# Binding an acidic, greasy-centred patch on a DsrE/DsrF-like protein with an antibody Fv

The target is a DsrE/DsrF-like family protein, and the sequence here may be only one domain of it. The site poses a mixed chemical problem. Glutamates crowd it (Glu31, Glu50, Glu66, Glu69, Glu75, Glu92, Glu93, Glu97, Glu100), yet Ile70, Ile73 and Leu74 form a greasy strip among them, and Lys27 and Lys30 add positive charge at one side. A binder has to answer acid, grease and base within one footprint.

The structures and binding effects below are plausible, but they are computed predictions and nothing was measured.

Residues marked HC (heavy chain) or LC (light chain) belong to the binder; all others belong to the target. Numbering is sequential along each chain, not an antibody scheme. Each step altered the working design, meaning the best one so far.

Target sequence: MMGKLFVVATYGADDPNRATLAFLAAKAAKENGDDVELFLMNDAVLLAREGVAKNIQGVGLAPFPELLEILQILEVPILICKPCAEARGMTEEDLVEGAEMSGMYDLAEKAVESSVLSI

Starting binder: VH: EVQLQQSGPELVKPGASVKVSCKASGYDFTKYRMYWVKQNHGESLEWIAYILVKRGRPFYNQKFQGKATVTLDKSSSTAFMHLNSLTSEDSAVYYCARGRGTLGFWGQGTLVTVSA VL: QAVVTQESALTTSPGETVTLTCRSSTGAVTNRHYVNWVQEKPDHLFSGLIGVLNKRNPGVPARFSGSLTGDKAVLTITGAQTEDEAIYFCALRLPGQVVFGGGTKLTVL

In silico complex, binder last:
Amino acid sequence: MMGKLFVVATYGADDPNRATLAFLAAKAAKENGDDVELFLMNDAVLLAREGVAKNIQGVGLAPFPELLEILQILEVPILICKPCAEARGMTEEDLVEGAEMSGMYDLAEKAVESSVLSI
Amino acid sequence: EVQLQQSGPELVKPGASVKVSCKASGYDFTKYRMYWVKQNHGESLEWIAYILVKRGRPFYNQKFQGKATVTLDKSSSTAFMHLNSLTSEDSAVYYCARGRGTLGFWGQGTLVTVSA
Amino acid sequence: QAVVTQESALTTSPGETVTLTCRSSTGAVTNRHYVNWVQEKPDHLFSGLIGVLNKRNPGVPARFSGSLTGDKAVLTITGAQTEDEAIYFCALRLPGQVVFGGGTKLTVL
Repeated sequence: MMGKLFVVATYGADDPNRATLAFLAAKAAKENGDDVELFLMNDAVLLAREGVAKNIQGVGLAPFPELLEILQILEVPILICKPCAEARGMTEEDLVEGAEMSGMYDLAEKAVESSVLSI
Repeated sequence: EVQLQQSGPELVKPGASVKVSCKASGYDFTKYRMYWVKQNHGESLEWIAYILVKRGRPFYNQKFQGKATVTLDKSSSTAFMHLNSLTSEDSAVYYCARGRGTLGFWGQGTLVTVSA
Repeated sequence: QAVVTQESALTTSPGETVTLTCRSSTGAVTNRHYVNWVQEKPDHLFSGLIGVLNKRNPGVPARFSGSLTGDKAVLTITGAQTEDEAIYFCALRLPGQVVFGGGTKLTVL
């Protein structure tokens, strides 16, 4: 049976391990056959900015750029907090493949409908 | 409805160039990759290239490096493949296909015939 | 360079279950290869049947299923129909490349 997991990430370069673990959790759930979406907020929004992933490396974890590409290929939706992104100077044109702007109403709706994992 | 409409058949002489177009509709053109595939006479398929539509960044099969050039016009949601220095070995049907992890939608094919 | 191998031809009958296989020269086919199955019907009509993680594309009949069995990818047609007569390609994604199998011509008599 397909489950529904909503992964909420709040760390970017400020905590490369947590950033990477959020993407690993999404990958694992998708590979297990679950319906998965990833929501980035606060500093995590920068993980979806073109050119940033190559600078993210956790201790003892797979390289972040490889995980981002895997989630893109697996077509896991990567939603980001628009106000958080705009405050950091990001635009739609800055987003990596598979990422799109979203907001708190979408976050709340999806969280109510899903099992939520916040990292 | 997702559709990929390719340009019509080409009959060209050796040494010429051809530009195949692939117009996309029914989806956000920038959310996916566009693949280009060659179908040889024996019905085998070869991947030529794909392009990350969002940034316009192509990736080529090494075999087609220098032979094929892929480009985009985002304003018309159209992908292009340019083949240069054509020989009889380039005679084939060429397809565009939309994908990222799934090659679900294909164009109707463009027959390129290289004849003296 | 990776070589992807499929049966060149298979024959089945309406109502029978048929399996098509897809092997890689580089080793076992796994979820990391993001296997796709593509159908070519007569007159160069291509469509994707199965996407990554063996997900059936929208509109594809439930009789088509993909799996990973042993070291190979498998397309199963449960209860083949005459309209399933086609050529079936698998495609593997490897770093920096996409490799198609040689295709299996399925005849339904």

## Step 1: HC Tyr32→Lys

Versus the working design, the HC Tyr32→Lys variant was predicted to be about an equally good binder, so the change was not carried forward. HC Tyr32, in CDR-H1, only grazed target Glu75 and Glu97. The lysine formed a salt bridge with Glu75. That suits an acidic neighbour, but the new pairing brought no predicted net gain, and the contacts do not show what offset it.

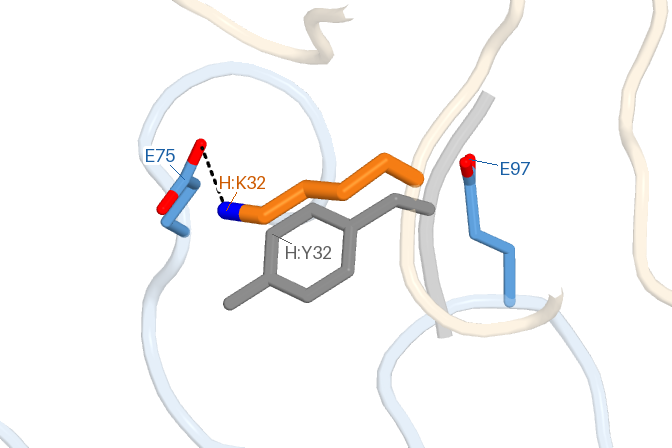
HC Tyr32→Lys, with the old side chain in gray, the new one in orange, and target Glu75 and Glu97 in blue. Dashes in these pictures mark polar contacts in a single prediction; a bond that most other predictions lack is treated as absent in the text.

## Step 2: HC Arg33→Lys + HC Lys54→Asn + LC Val52→Leu + LC Leu53→Asn

Predicted affinity class for this four-change variant: severely compromised. The working design stayed as it was. In it, HC Arg33 (CDR-H1) held Glu97 by a salt bridge, and HC Lys54 (CDR-H2) hydrogen-bonded to the backbone of Glu92 and lay against Leu95. In CDR-L2, LC Val52 and LC Leu53 covered Leu74, with LC Leu53 also touching Lys30 and Glu31. The variant could not be placed reliably, so its new contacts are unknown. Swapping a greasy leucine for a polar asparagine may have hurt, but the step cannot separate the four changes.

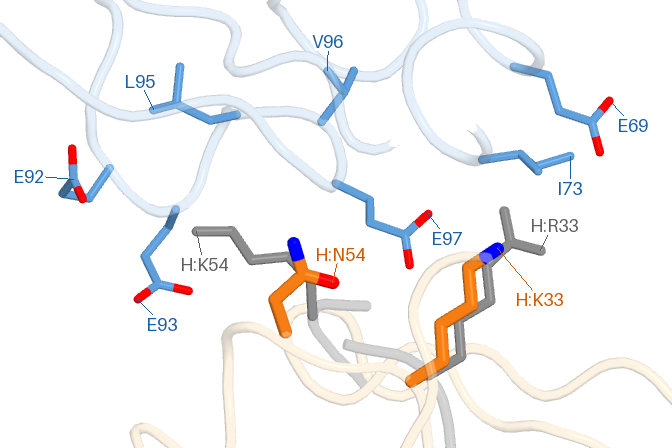
HC Arg33→Lys and HC Lys54→Asn, with the variant laid onto the earlier design's pose, near target Glu69, Glu92, Glu93, Leu95 and Glu97.

## Step 3: HC Leu52→Ile + LC Arg32→Lys + LC Tyr34→Val + LC Leu53→Ile

Binding to the target was what the computation assessed, and this variant was predicted to bind far less strongly than the working design, which was kept. HC Leu52 (CDR-H2) had only brushed Glu97, and LC Arg32 (CDR-L1) sat near the like-charged Lys27. LC Tyr34 (CDR-L1) lay against Ile73 and Leu74, beside LC Leu53. Again no trustworthy pose emerged. Losing the tyrosine's aromatic ring is one possible cause, but the changes came together.

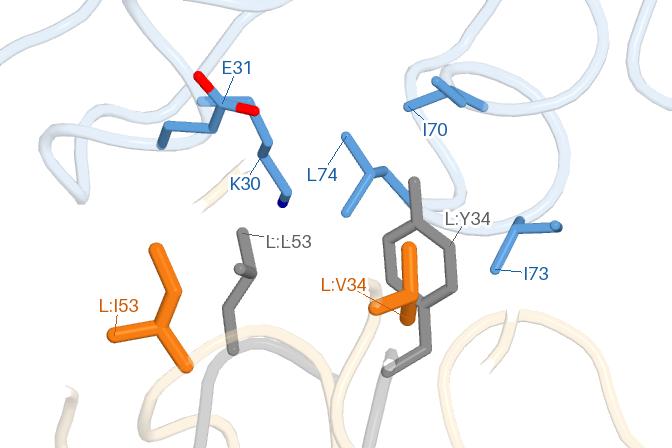
LC Tyr34→Val and LC Leu53→Ile, with target Lys30, Glu31, Ile70, Ile73 and Leu74.

## Step 4: LC Arg32→Asp

The interaction between the target and the LC Arg32→Asp variant was predicted to be essentially unaffected, and the working design did not change. The arginine had sat close to Lys27, positive beside positive. The aspartate sat close to Glu31, negative beside negative. One unfavourable pairing probably replaced another, which would fit the level result.

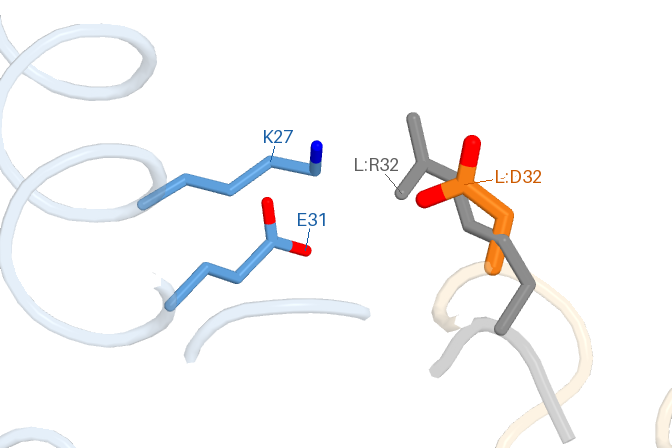
LC Arg32→Asp, with target Lys27 and Glu31.

## Step 5: HC Arg33→Lys

Versus the working design, the HC Arg33→Lys variant was predicted to be a far weaker binder, and it was dropped. This step tested alone a change that step 2 had made in company. The arginine packed against Glu97 and formed a salt bridge with it; the lysine variant gave no dependable pose. Positive charge was kept, so charge alone was apparently not enough. Arginine's broader charged group can engage a carboxylate more extensively than lysine's, which may be what mattered.

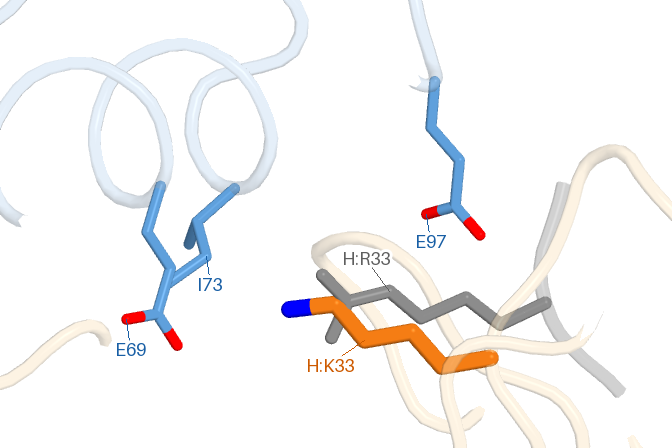
HC Arg33→Lys, with target Glu69, Ile73 and Glu97.

## Step 6: LC Arg32→Tyr

Predicted affinity class for LC Arg32→Tyr: compromised. The working design stood. The tyrosine removed the like-charge contact with Lys27 but only skimmed Lys27 and Glu31, while the neighbouring LC Val52 came to rest against Ile73. On paper that looks harmless or even helpful, so the contacts do not explain the loss.

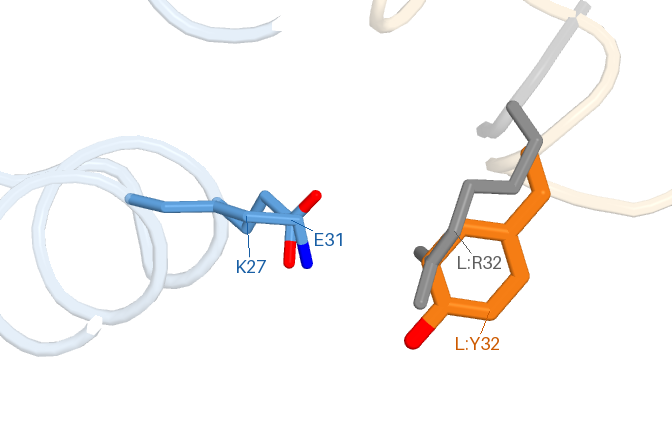
LC Arg32→Tyr, with target Lys27 and Glu31.

## Step 7: HC Tyr32→Asp + HC Arg33→His + HC Leu52→Gln + LC Tyr34→Phe

Binding to the target was again the quantity judged, and this variant was predicted to bind far less strongly than the working design, which was retained. No credible arrangement was found for it. HC Tyr32 and HC Leu52 had made only light contact with the acidic surface, whereas HC Arg33 had its salt bridge to Glu97. An aspartate placed near Glu75 and Glu97 would be expected to repel them, and histidine carries a positive charge less readily than arginine. The individual shares remain unknown, including that of the hydroxyl lost from LC Tyr34.

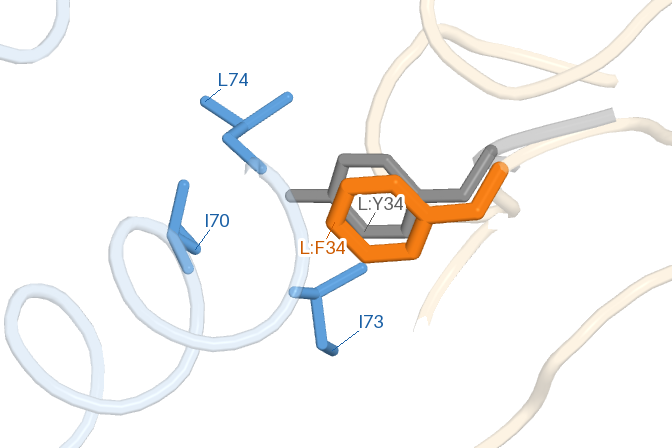
LC Tyr34→Phe, with target Ile70, Ile73 and Leu74.

## Step 8: HC Tyr32→Lys + HC Thr102→Leu + LC Arg32→Leu + LC Tyr34→Val

The interaction between the target and this four-change variant was predicted to suffer, and the working design was kept. HC Lys32 again paired with Glu75. HC Leu102 (CDR-H3), replacing a threonine that had grazed Glu75, lightly touched Ile73. LC Leu32 and LC Val34 both reached Ile70, and LC Val34 also met Ile73, but LC Tyr34's contact with Leu74 was gone. Elsewhere, HC Arg33 and LC Arg93 gained salt bridges with Glu69, and LC Asn31 gained a hydrogen bond to Glu31. HC Lys31 lost its salt bridge with Glu100, and HC Arg100 lost its hold on Gln72. The losses presumably outweighed the gains, though no single change can be blamed.

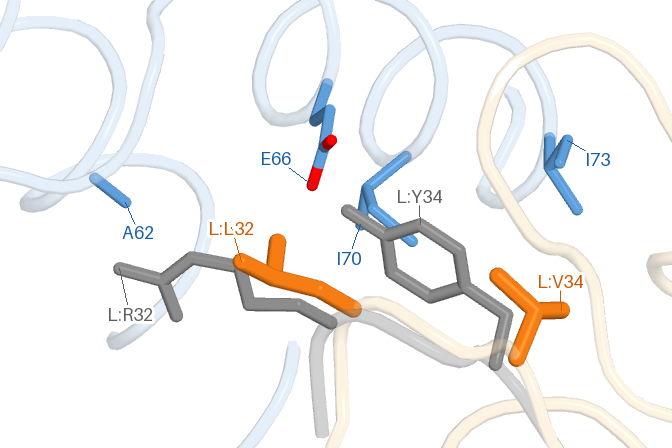
LC Tyr34→Val and LC Arg32→Leu, with the old binder laid onto the new pose, near target Ala62, Glu66, Ile70 and Ile73.

## Step 9: HC Arg55→Ser

Versus the working design, the HC Arg55→Ser variant was predicted to be the stronger binder, and it became the new working design. HC Arg55 (CDR-H2) had packed against Glu50 and hydrogen-bonded to the backbone of Glu93. The serine kept only the Glu50 contact. Around it, HC Arg33 gained a salt bridge with Glu69, while HC Tyr50 and LC Tyr34 gained hydrogen bonds to Glu69 and Glu31. HC Lys31 lost its bridge to Glu100, and HC Arg100 no longer packed against Gln72. The arginine had formed no salt bridge here, so a smaller residue may have cost little while letting the interface resettle.

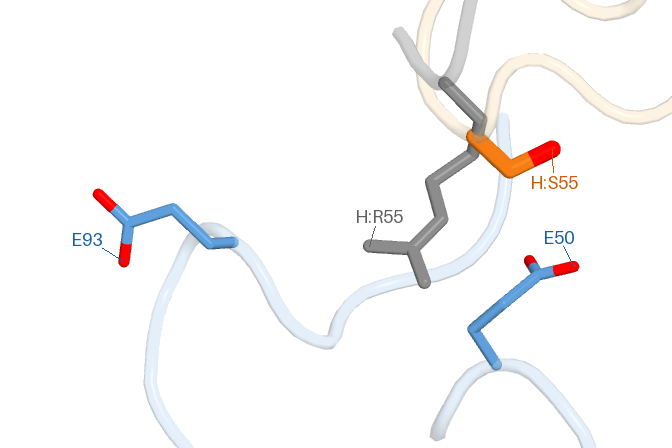
HC Arg55→Ser, with target Glu50 and Glu93.

## Step 10: LC Gly96→Lys

Predicted affinity class for LC Gly96→Lys: more or less unaltered. The change was not adopted. The backbone of LC Gly96 (CDR-L3) had hydrogen-bonded to Glu69; the lysine found no lasting partner. HC Lys31 regained Glu100 and HC Arg100 regained Gln72, but HC Ser55 left Glu50, HC Gly101 lost its backbone hydrogen bond to Glu75, and LC Tyr34 lost its bond to Glu31. These exchanges may roughly have cancelled.

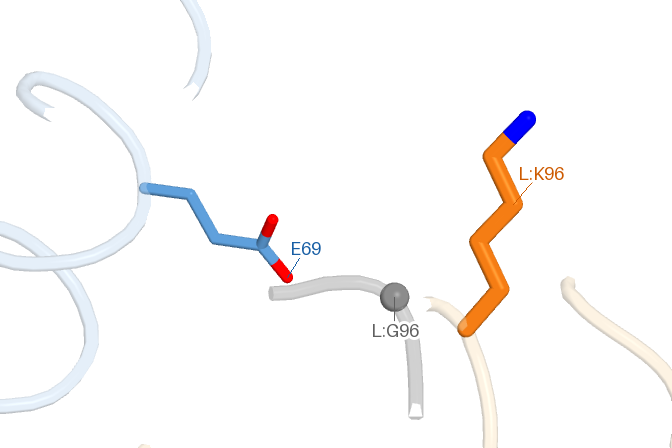
LC Gly96→Lys, with target Glu69.

## Step 11: HC Leu52→Lys

With binding to the target as the yardstick, the HC Leu52→Lys variant was predicted to bind far more strongly than the working design, and it took over that role. The leucine had merely brushed Glu97, a poor match of grease with charge. The lysine formed a salt bridge with Glu69, and HC Arg100 packed against Gln72 again. LC Pro95 lost its contact with Glu66, and LC Gly96 its backbone hydrogen bond to Glu69. Opposite charge replacing a greasy side chain beside acids is the likeliest reason for the gain.

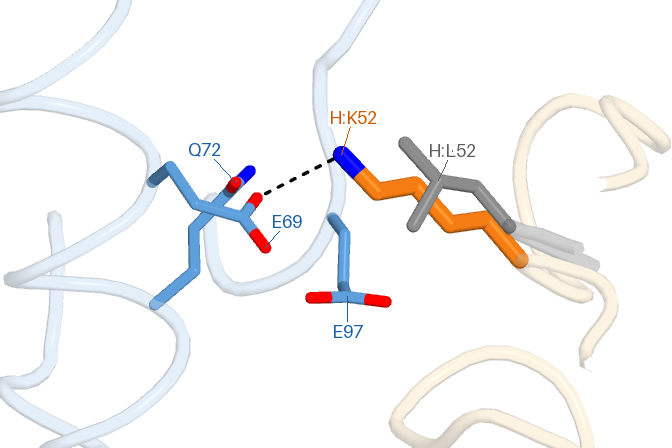
HC Leu52→Lys, with target Glu69, Gln72 and Glu97.

## Step 12: HC Arg33→Asn + HC Lys54→Tyr + HC Arg100→Lys + LC Tyr34→Leu

The interaction between the target and this variant was predicted to suffer badly, so the working design stayed. HC Arg33 had bridged both Glu69 and Glu97; the asparagine only skirted Glu97. HC Tyr54 hydrogen-bonded to the backbone of Leu95 instead of Glu92 and lay against Val96 and Glu97. HC Lys100 (CDR-H3) formed a salt bridge with Glu97 but gave up Gln72. LC Leu34 touched Ile73 alone, where the tyrosine had also covered Ile70 and Leu74. The bridge from HC Lys52 to Glu69 disappeared too. Asparagine carries no charge to pair with glutamate, a probable contributor among several.

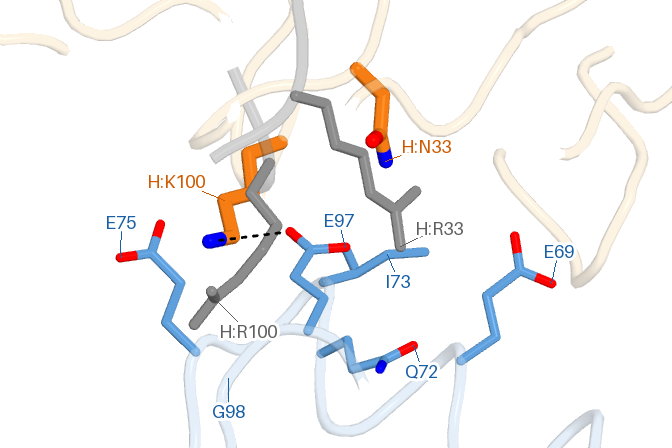
HC Arg100→Lys and HC Arg33→Asn, with target Glu69, Gln72, Ile73, Glu75, Glu97 and Gly98.

## Step 13: HC Tyr32→Lys

Versus the working design, now a different one from step 1, the HC Tyr32→Lys variant was again predicted to be about an equally good binder. It was not carried forward. The lysine once more replaced a glancing contact with a salt bridge to Glu75. The charge match looks sound, but by itself it did not shift the prediction in either setting.

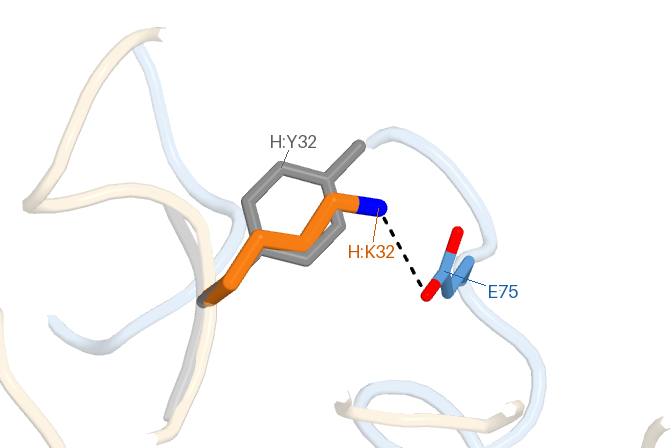
HC Tyr32→Lys, with target Glu75.

## Step 14: HC Arg100→Leu + HC Gly101→Ala + LC Val52→Leu + LC Leu53→Asn

Predicted affinity class for this variant: severely compromised. The working design was unchanged. HC Leu100 still lay against Glu75 but lost the arginine's hydrogen bond to the backbone of Gln72 and its packing on Gln72 and Glu97. HC Ala101 kept the glycine's backbone hydrogen bonds to Ile73 and Glu75. LC Leu52 stayed on Leu74, while LC Asn53 lost touch with Lys30, Glu31 and Leu74. The lost contacts at HC 100 and LC 53 are the likely culprits, but they cannot be told apart.

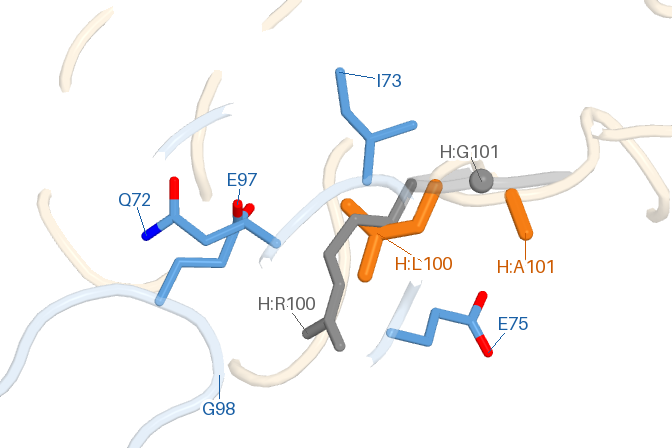
HC Arg100→Leu and HC Gly101→Ala, with target Gln72, Ile73, Glu75, Glu97 and Gly98.

## Step 15: HC Arg57→Glu

Judged on binding to the target, the HC Arg57→Glu variant was predicted to bind about as strongly as the working design, which was kept. Neither side chain at this CDR-H2 position had a stable target contact. HC Lys54 did pick up packing on Glu93 and a hydrogen bond to the backbone of Leu95. A position this remote from the target probably has little direct say, even when its charge is reversed.

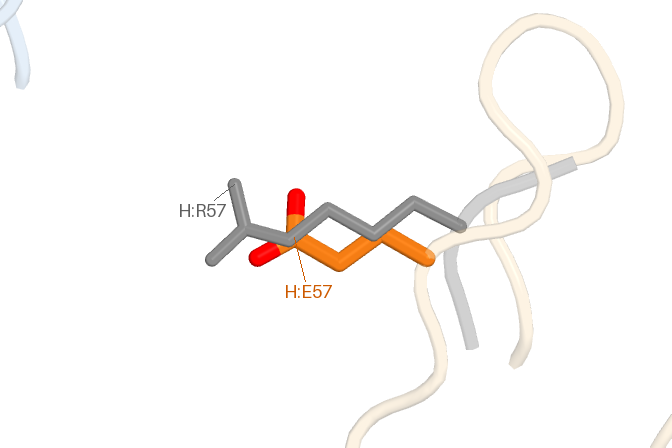
HC Arg57→Glu, with no target residue close enough to be drawn.

## Step 16: HC Arg33→Lys

The interaction between the target and the HC Arg33→Lys variant was predicted to suffer severely, as it had in step 5, and the change was rejected. This time the pose was readable. The lysine kept a salt bridge with Glu97 but only packed against Glu69, where the arginine had bridged both. HC Arg100 also let go of Gln72. Arginine's larger charged group is better able to serve two acids at once, which probably accounts for part of the difference.

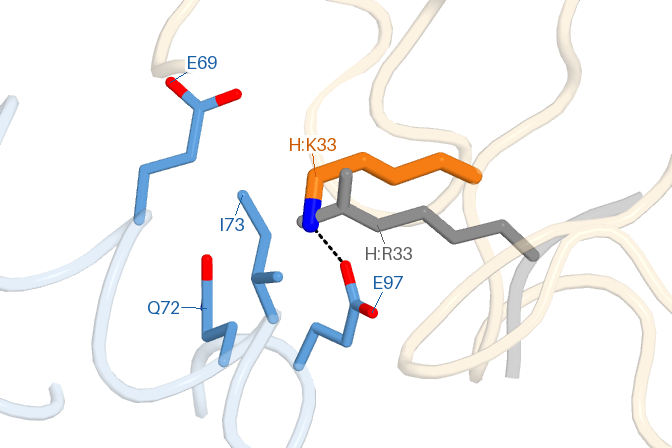
HC Arg33→Lys, with target Glu69, Gln72, Ile73 and Glu97.

## Step 17: HC Tyr32→Lys + HC Thr102→Ser + LC Asn31→Ile + LC Pro95→Ile

Versus the working design, this four-change variant was predicted to be the stronger binder, and all four changes were carried forward. HC Lys32 bridged Glu75 as before. HC Ser102 lost the threonine's faint contact with Glu75. LC Ile31 (CDR-L1) lay against Glu31, and LC Ile95 (CDR-L3) against Glu66 and Glu69, where the asparagine and proline had made no steady contact. Since HC Tyr32→Lys alone had been level in this same background, the gain probably needed the other changes. The two isoleucines added contact, but neither was tested alone.

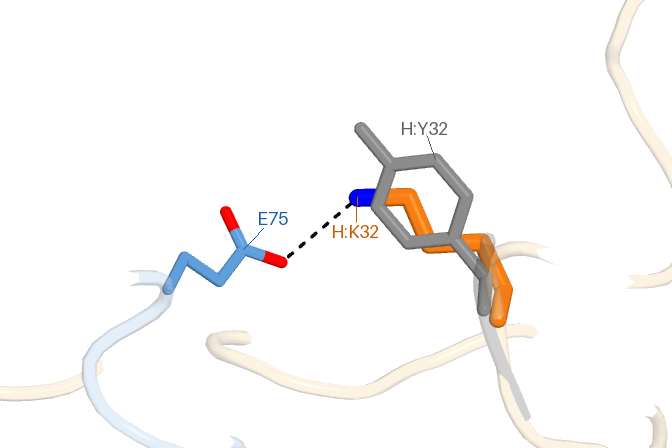
HC Tyr32→Lys, with target Glu75.

## The best design overall

The design from step 17 finished as the overall best, predicted to be far better than the start. It carries HC Tyr32→Lys, HC Leu52→Lys, HC Arg55→Ser, HC Thr102→Ser, LC Asn31→Ile and LC Pro95→Ile.

Final binder: VH: EVQLQQSGPELVKPGASVKVSCKASGYDFTKKRMYWVKQNHGESLEWIAYIKVKSGRPFYNQKFQGKATVTLDKSSSTAFMHLNSLTSEDSAVYYCARGRGSLGFWGQGTLVTVSA VL: QAVVTQESALTTSPGETVTLTCRSSTGAVTIRHYVNWVQEKPDHLFSGLIGVLNKRNPGVPARFSGSLTGDKAVLTITGAQTEDEAIYFCALRLIGQVVFGGGTKLTVL

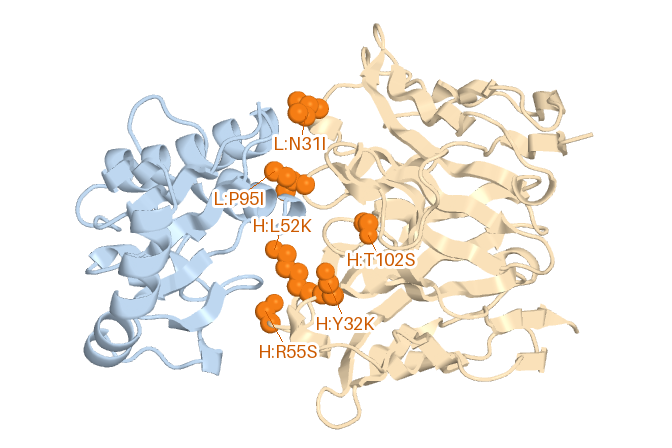
The whole final complex, with the target in pale blue, the binder in pale orange, and the side chains that differ from the start as orange spheres.

## What this target wants from a binder

The predictions favor positive charge from the heavy chain, placed where it can pair with a glutamate. HC 33 is the clearest case: it wants arginine specifically, since lysine alone was far worse in two backgrounds. HC 52 wants lysine, which reaches Glu69. HC 32 accepts lysine opposite Glu75, though with no gain by itself. HC Arg100 and HC Lys54 are best kept, with less certainty, because their replacements were tried only in groups that failed.

More positive charge is not always better. Serine was favored over arginine at HC 55, lysine at LC 96 added nothing, and HC 57 appears indifferent to the sign of its charge.

The light chain's main task is to cover Ile70, Ile73 and Leu74. LC Tyr34, LC Val52 and LC Leu53 do this in the final model, and keeping them is the cautious choice, although no change there was tested alone. Isoleucines at LC 31 and LC 95 look promising on the same partial evidence. At LC 32, arginine and aspartate came out level and tyrosine worse, for reasons the contacts leave open.

What the predictions advise against is trading HC Arg33 for lysine. More tentatively, they also disfavor uncharged side chains at HC 33 and HC 100, and a polar asparagine at LC 53.